An arginine stands beside a short glycine-threonine-threonine loop at one end of this site, with a β-strand running nearby. The target is an acyl-CoA thioesterase from Myxococcota, and the binder is a 72-residue miniprotein. All structures and outcomes here are computed, with no binding measurements behind them.

Target sequence: METSGFAITVELPVLWGDMDALGHVNNAVYARWLEEARIRYFERVAPFEPDGVGPILAHQAIDFRLPVVYPDRVTVGVRVSRVGTTSLTLAYQVRSEAAAAVVVDAQSVIVLYDYAKGGKVPIADNLRARIEQLEAASAVKTTT

Starting binder: RLLEATYFKPDGTARVVQFFPEFGGDDDDVSEDLKKFSDEELNELFVERINEKNGDVSFEEMLAFLREKANQ

Modelled complex:
Amino acid sequence: METSGFAITVELPVLWGDMDALGHVNNAVYARWLEEARIRYFERVAPFEPDGVGPILAHQAIDFRLPVVYPDRVTVGVRVSRVGTTSLTLAYQVRSEAAAAVVVDAQSVIVLYDYAKGGKVPIADNLRARIEQLEAASAVKTTT
Amino acid sequence: RLLEATYFKPDGTARVVQFFPEFGGDDDDVSEDLKKFSDEELNELFVERINEKNGDVSFEEMLAFLREKANQ
């Protein structure tokens, strides 16, 4: 159930309550899955800080390829594709176990934000280095 | 403020694009420029651009477009 080429993967159950009246997982649920993977990524690379500094979503694009239906299990892969001054671009892939296929591709841009002071913060050199190290390690396994 | 558009590709699959302009990217001061638009006006511009580009518009391209519209 490993998603190739992604530094962080998270496996999530598809819940019966995730489905809408049309019999497929509601599109809003996918955004929640992407968020879970994004948070796991930050937990891996960011030092735990007191409340006040964290990611904030500036942009998200979700390409739906196939619907997901309960029962199922999904694996969400997330990687950083670009590190800017205050922003990160993340790429995602959602894979369905039942379909044995990628069901979603996504991209988001997040900004590092100080909620206590109210403003964007630069990505520190040590955070940038940890992201680069994590991505370099996962790239050894990547095939196109 | 959330801008959102759904683009349906020729094969029938969908792409959903969400944009929160107040948080721009690196060093962009886009939020002030865009305050002149109502939420509805801004979303209409956003949707129009998504459709014009067949869903193929990057975050940076959309920022540039919206700022240009704000500046006339």

Each candidate carries replacements in the template, the best binder so far, and is compared with it.

## Candidate 1

Problem: Binder Lys9, on the first strand, forms a salt bridge with target Asp63. On the second strand, Val16 packs against target Phe64, and Phe20 against Leu57 and Ala58. What follows from p.Lys9Asn, p.Val16Thr and p.Phe20Asn?

Solution: The rank is about the same, and the template stays. The bridge and the packing on Phe64 and Leu57 disappear, while binder Gln18 gains a hydrogen bond to target Gln60. Positions 16 and 20 keep their backbone bonds to target Ile62 and Ala58, which may cushion the losses.

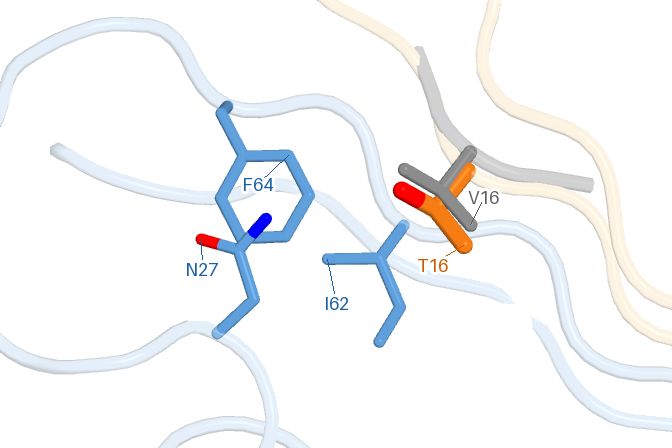
Replacement p.Val16Thr near target Asn27, Ile62 and Phe64, with the old side chain gray, the new one orange and target residues blue. Dashes in these pictures mark polar contacts in a single prediction; some don't hold up in repeat predictions, and the text doesn't count them.

## Candidate 2

Problem: Second-strand Phe19 grazes target Ala58 and His59, while Phe59, in the binder's third helix, rests on both and on Val109. How do p.Phe19Met and p.Phe59Tyr fare?

Solution: Computed binding goes up, making this the template. Tyr59 keeps the old ring's contacts, and binder Met19 and Val17 now pack against target His59. Flexible methionine may fit around the histidine more easily, though neither replacement is tested alone.

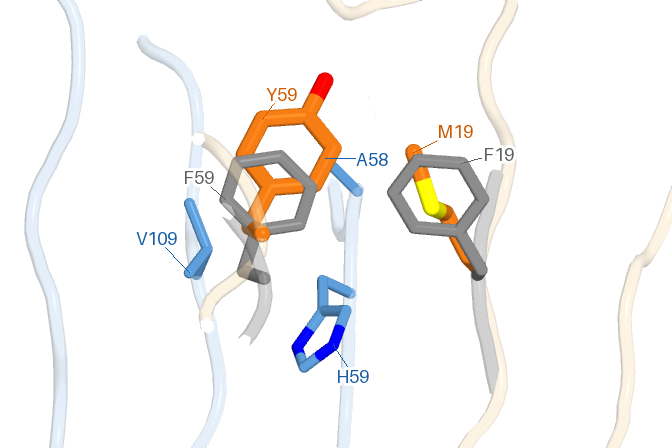
Replacements p.Phe19Met and p.Phe59Tyr with target Ala58, His59 and Val109.

## Candidate 3

Problem: Binder Val17 touches target His59, and Phe20 both packs on and backbone-bonds to target Ala58. What do p.Val17Ile and p.Phe20Ser do?

Solution: The candidate ranks higher and becomes the template. Ile17 stays against the histidine, perhaps covering it better with its extra carbon. Ser20 keeps only the backbone bond, suggesting that a ring is unnecessary there.

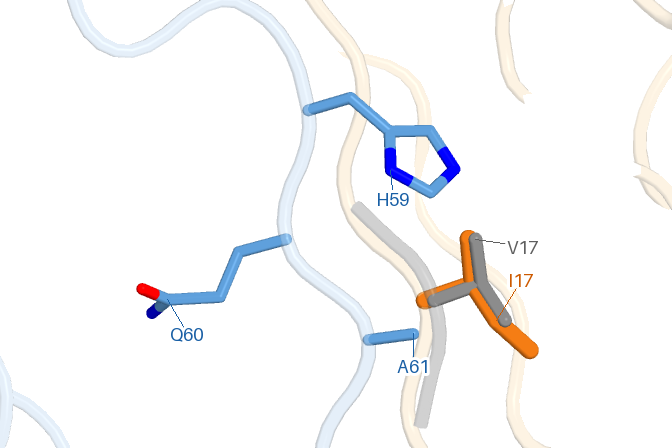
Replacement p.Val17Ile with target His59, Gln60 and Ala61.

## Candidate 4

Problem: Second-strand Arg15 lies against target Asp63 in a salt bridge. Binder loop residue Asp28 brushes target Lys120, and helical Glu60 brushes Arg82. What is the effect of p.Arg15His, p.Asp28Gln and p.Glu60Asp?

Solution: The predicted effect is negative. Gln28 remains marginal, Asp60 has no steady contact, and His15 only grazes the target strand. Histidine is shorter than arginine and mostly neutral, so the lost bridge is a likely cause.

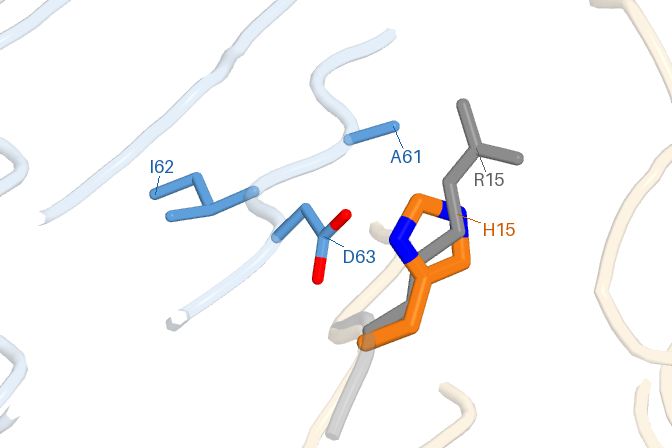
Replacement p.Arg15His with target Ala61, Ile62 and Asp63.

## Candidate 5

Problem: Binder Lys9 pairs with target Asp63, Val16 packs on Phe64, and Gly24, in the binder's loop, skims Val111 and Lys120. Where do p.Lys9Gln, p.Val16Ile and p.Gly24Ala rank?

Solution: They rank lower. Gln9 hardly reaches the aspartate, Ile16 adds packing on target Asn27, and Ala24 makes a backbone bond to Lys120. Candidate 1 lost the same bridge without penalty, so crowding or loop strain may contribute, but the contacts do not settle it.

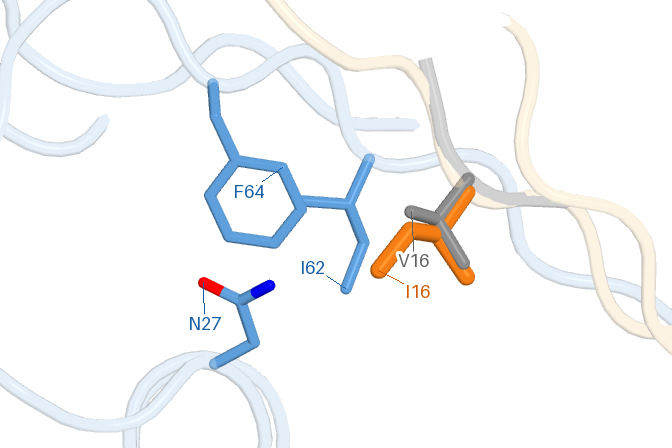
Replacement p.Val16Ile with target Asn27, Ile62 and Phe64.

## Candidate 6

Problem: Second-strand Ala14 backbone-bonds to target Phe64, the residue that binder Val16 packs against. How does the interface respond to p.Ala14Leu and p.Val16Leu?

Solution: The modelled interface deteriorates. Leu14 takes over the Phe64 packing from position 16. Binder Thr13 and Gly25 gain contacts, but Lys9 now lies near target Arg65. Repulsion between those positive charges may contribute, as may leucine's weaker preference for strands compared with valine.

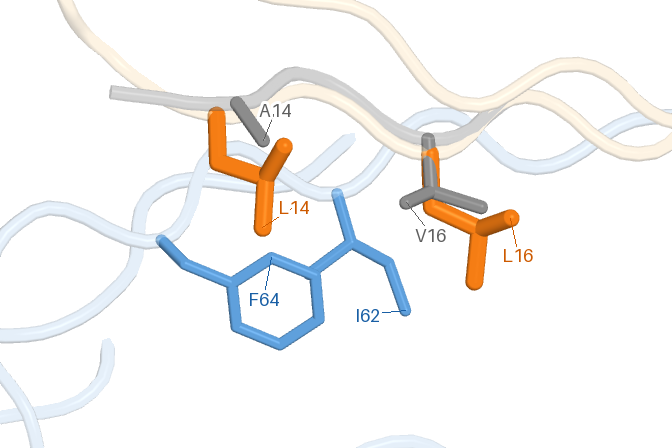
Replacements p.Ala14Leu and p.Val16Leu with target Ile62 and Phe64.

## Candidate 7

Problem: Binder Arg15 bridges to target Asp63, and Gln18 pairs with target Gln60 through the backbone. What happens with p.Arg15Ala and p.Gln18Leu?

Solution: Computed binding goes down. Leu18 preserves the backbone pairing, but Ala15 offers neither charge nor reach. Together with candidate 4, this suggests that the arginine matters.

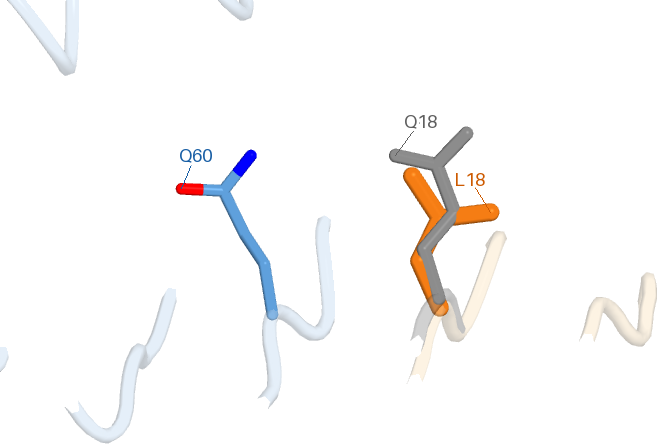
Replacement p.Gln18Leu with target Gln60.

## Candidate 8

Problem: Binder Lys9 has its salt bridge to target Asp63, while Asp33, in the first helix, has no steady partner. What comes of p.Lys9Tyr and p.Asp33Glu?

Solution: The modelled interface improves, and both replacements enter the template. Tyr9 hydrogen-bonds to Asp63 and packs against it, combining a polar tip with a broad surface. Glu33 stays off the target, so tyrosine is the likelier contributor, although glutamate could help by stabilizing the helix.

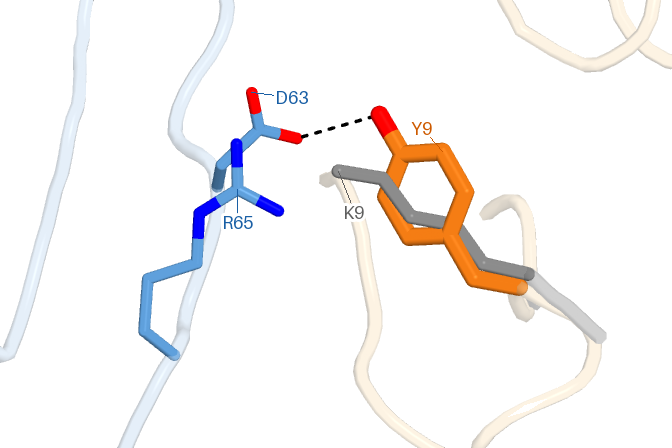
Replacement p.Lys9Tyr with target Asp63 and Arg65.

## Candidate 9

Problem: Binder Thr13 leans on target Arg65, and Val16 on Phe64. Loop residue Phe23 covers target Ile56, Ala58 and Tyr113 and backbone-bonds to Lys120. How do p.Thr13Ile, p.Val16Arg and p.Phe23Gly compare?

Solution: This candidate ranks lower. Ile13 and Arg16 keep their predecessors' contacts, whereas Gly23 loses both packing and bond. Uncovering that largely hydrophobic patch is the most plausible cost.

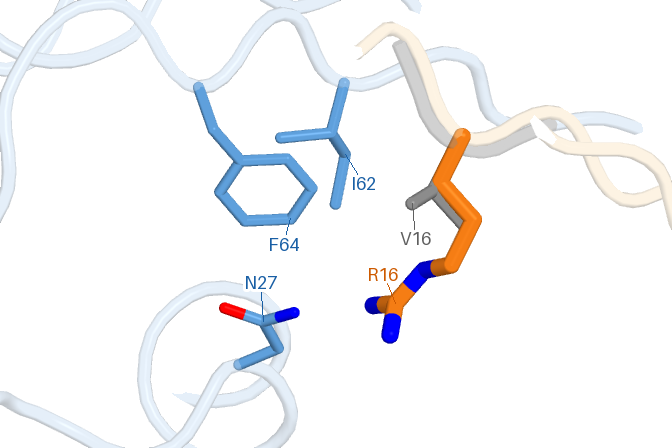
Replacement p.Val16Arg with target Asn27, Ile62 and Phe64.

## Candidate 10

Problem: Binder Met19 packs on target His59, loop residue Gly25 backbone-bonds to target Thr86 and Lys120, and second-helix Glu40 has no steady contact. What results from p.Met19Phe, p.Gly25Asp and p.Glu40Asp?

Solution: The predicted effect is strongly negative. Asp25 gains a bridge to target Arg82 and a bond to Ser87, but glycine's backbone bonds vanish, as does binder Asp26's bond to the Ser87 backbone. Phe19 and Ile17 no longer pack on His59, and Asp40 remains uninvolved. The new charge may disturb a loop that needs glycine's flexibility.

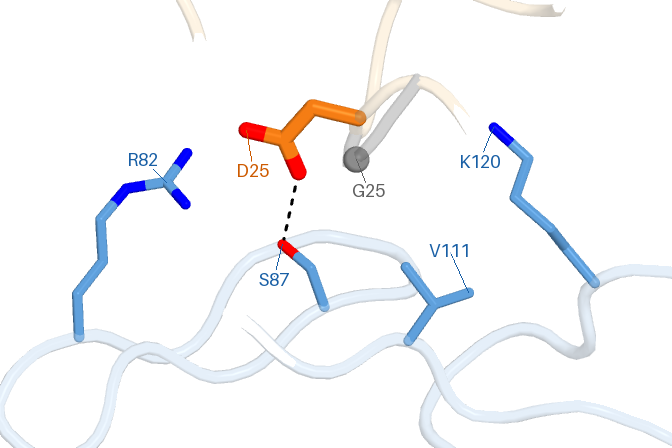
Replacement p.Gly25Asp with target Arg82, Ser87, Val111 and Lys120.

## Candidate 11

Problem: Binder Tyr9 bonds to and packs on target Asp63, and Ala14 meets Phe64 through its backbone. What do p.Tyr9Lys and p.Ala14Tyr bring?

Solution: Computed binding is essentially unchanged, so the template stands. Lys9 restores the salt bridge, while Tyr14 adds packing on target Phe64 and a hydrogen bond to Asn27. A gain at position 14 may offset a loss at position 9, or both may matter little.

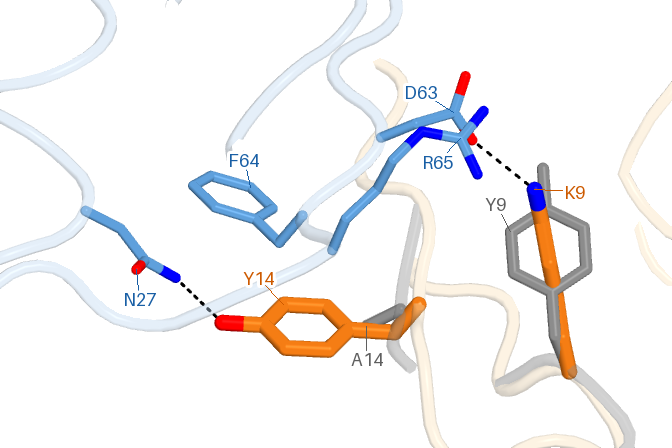
Replacements p.Tyr9Lys and p.Ala14Tyr with target Asn27, Asp63, Phe64 and Arg65.

## Candidate 12

Problem: Binder Thr13 touches target Arg65. Loop residue Asp26 bridges to target Arg82, nestles against Gly84 and Thr85, and hydrogen-bonds to the backbone from Thr85 to Ser87 and to the Ser87 side chain. How do p.Thr13Phe and p.Asp26His fare?

Solution: Computed binding goes down. Phe13 still packs on Arg65, but His26 loses the whole network, and binder Phe23 loses its Ala58 packing and Lys120 bond. A compact carboxylate can accept several hydrogen bonds while countering the arginine's charge, which histidine probably cannot imitate.

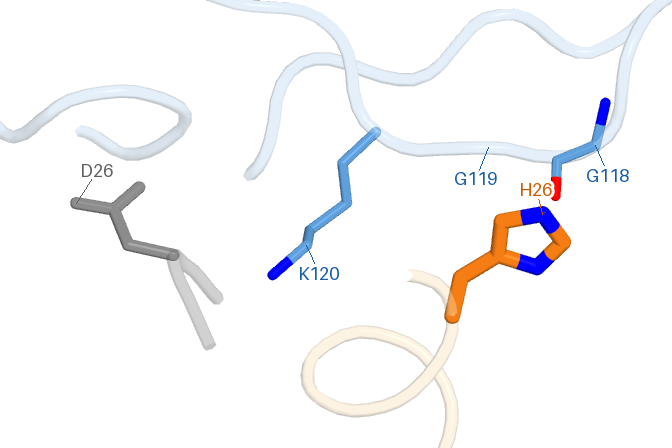
Replacement p.Asp26His with target Gly118, Gly119 and Lys120, the old binder laid onto the new pose.

## Candidate 13

Problem: Binder Met19 rests on target His59, Gly25 bonds to Thr86 and Lys120, and second-helix Ile50 has no steady partner. What follows from p.Met19Val, p.Gly25Asp and p.Ile50Phe?

Solution: The modelled interface deteriorates sharply. Asp25 again reaches target Arg82 and Ser87 but loses Thr86. Val19 and Ile17 fail to pack on His59, Tyr9 leaves Asp63, and Phe50 makes no steady contact. Both Asp25 candidates also remove Met19, so the blame cannot be separated.

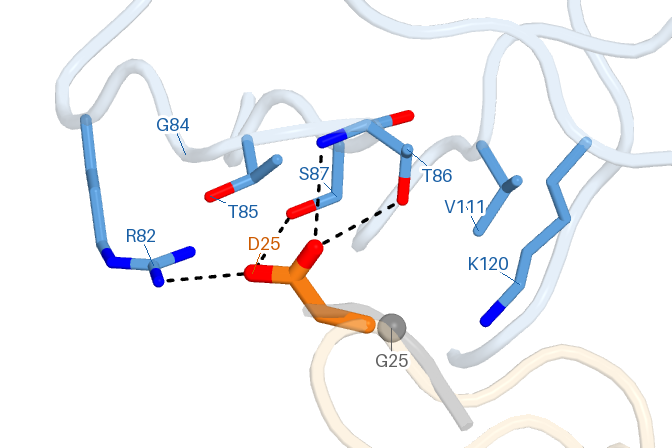
Replacement p.Gly25Asp with target Arg82, Gly84 to Ser87, Val111 and Lys120.

## Candidate 14

Problem: Binder Ala14 backbone-bonds to target Phe64, Phe23 covers Ile56, Ala58 and Tyr113, and both Phe23 and loop residue Asp27 backbone-bond to target Lys120. What is the effect of p.Ala14Pro, p.Phe23Trp and p.Asp27Ser?

Solution: The predicted effect is positive, giving a new template. All those contacts persist, Pro14 adds packing on Phe64, and binder Ile17 reaches target Ala61. Tryptophan may cover its patch more fully and proline may stiffen the backbone, but their shares are unknown.

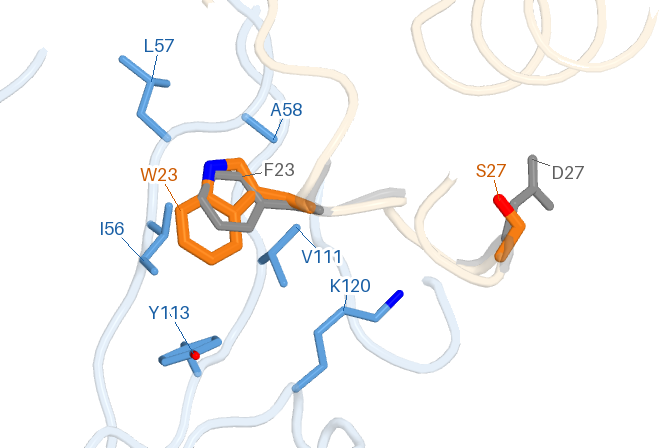
Replacements p.Phe23Trp and p.Asp27Ser with target Ile56, Leu57, Ala58, Val111, Tyr113 and Lys120.

## Candidate 15

Problem: Binder Tyr9 engages target Asp63, and Val16 packs on Phe64 while backbone-bonding to Ile62. Where do p.Tyr9Gln and p.Val16Glu rank?

Solution: They rank far lower, and no reliable binding arrangement emerges. Glutamine at position 9 accompanied a smaller decline earlier, which casts suspicion on Glu16. Its short acidic side chain may be hard to bury beside Phe64, where arginine's long stem could still pack.

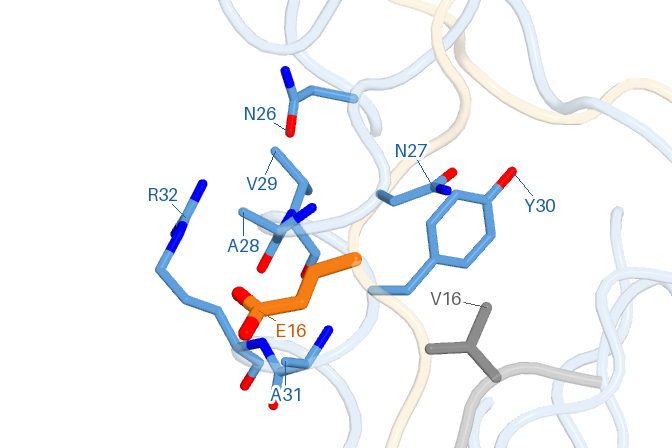
Replacement p.Val16Glu with target Asn26 to Arg32, the variant laid onto the earlier design's pose.

## Candidate 16

Problem: Binder Gly24 skims target Lys120, and Tyr59 lies across target Ala58, His59 and Val109. What happens with p.Gly24Lys and p.Tyr59Arg?

Solution: Computed binding goes down steeply. Lys24 makes only glancing contacts. Arg59 touches His59 and bonds to the Ala58 backbone, but no longer packs on Ala58 or Val109. Binder Ile17 loses Ala61, and Trp23 loses its Lys120 bond. Exchanging a ring for a charge on a hydrophobic surface, and placing lysine near lysine, could both hurt.

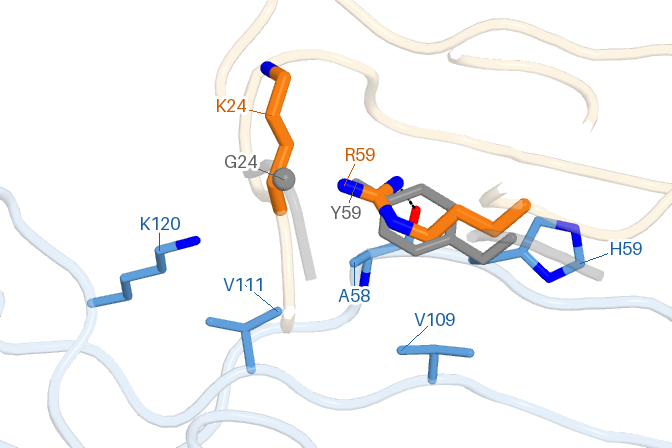
Replacements p.Gly24Lys and p.Tyr59Arg with target Ala58, His59, Val109, Val111 and Lys120.

## Candidate 17

Problem: Binder Val16 sits against target Phe64, and Asp26 holds its polar network from target Arg82 to Ser87. What do p.Val16Trp and p.Asp26Leu do?

Solution: The candidate ranks much lower, and its placement on the target is too uncertain to read contacts. Leucine cannot supply the carboxylate's bonds, and tryptophan may be too bulky for position 16.

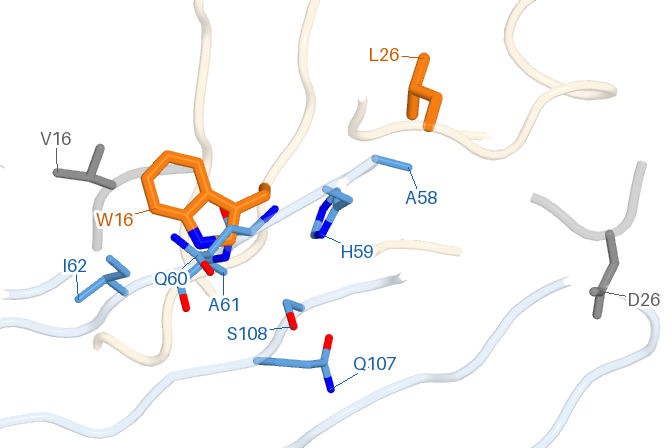
Replacements p.Val16Trp and p.Asp26Leu with target Ala58 to Ile62, Gln107 and Ser108, the variant laid onto the earlier design's pose.

## Candidate 18

Problem: Binder Ile17 packs on target His59 and Ala61, and Asp26 pairs with target Arg82 and the adjoining loop. How does the interface respond to p.Ile17Met and p.Asp26Arg?

Solution: The modelled interface deteriorates severely, and the binder shifts. Met17 and Arg26 make only faint contact, while binder Trp23 and Ser27 lose their bonds to target Lys120, and Gly25 its bond to Thr86. Reversing the charge that faces Arg82 probably dislodges the loop.

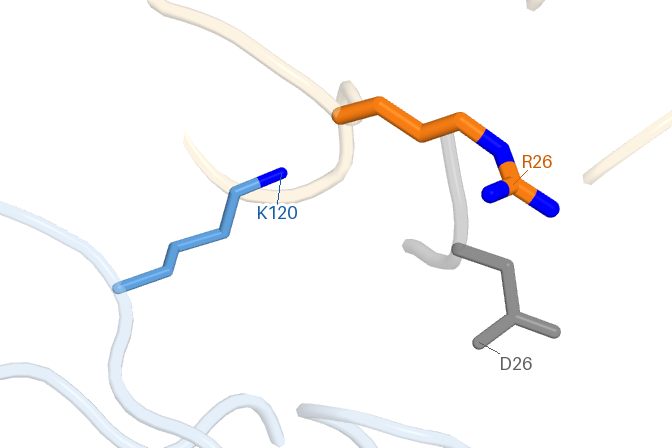
Replacement p.Asp26Arg with target Lys120, the old binder laid onto the new pose.

## What the target wants

Candidate 14 is the best overall, carrying the replacements from candidates 2, 3, 8 and 14. It ranks far higher than the starting binder, with a confidently modelled interface.

Final binder: RLLEATYFYPDGTPRVIQMSPEWGGDSDDVSEELKKFSDEELNELFVERINEKNGDVSYEEMLAFLREKANQ

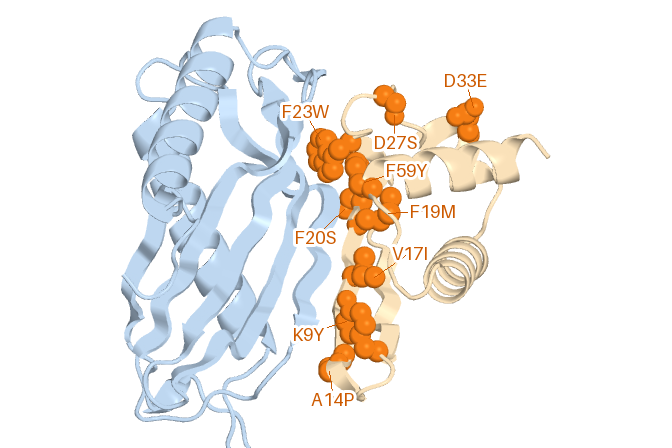
The whole final complex, target pale blue and binder pale orange, with side chains that differ from the start as orange spheres.

The predictions favor a binder strand whose positions 14, 16, 18 and 20 pair through the backbone with target Phe64, Ile62, Gln60 and Ala58. Along it, they favor proline at 14 and compact valine at 16 against target Phe64, and isoleucine at 17 and methionine at 19 against target His59. Serine suffices at 20. Binder Arg15, supported by Tyr9, suits target Asp63.

Beyond the strand, they favor aromatic side chains at binder position 23, over target Ile56, Ala58 and Tyr113, and at position 59, over target Ala58, His59 and Val109. The binder's loop does best with glycines at 24 and 25 and with Asp26 facing target Arg82 and Thr85 to Ser87.

Although replacements were never tested singly, the predictions argue against losing binder Asp26 or Arg15, removing either aromatic ring, adding charge at 24 or 25, and putting an acidic or very bulky residue at 16.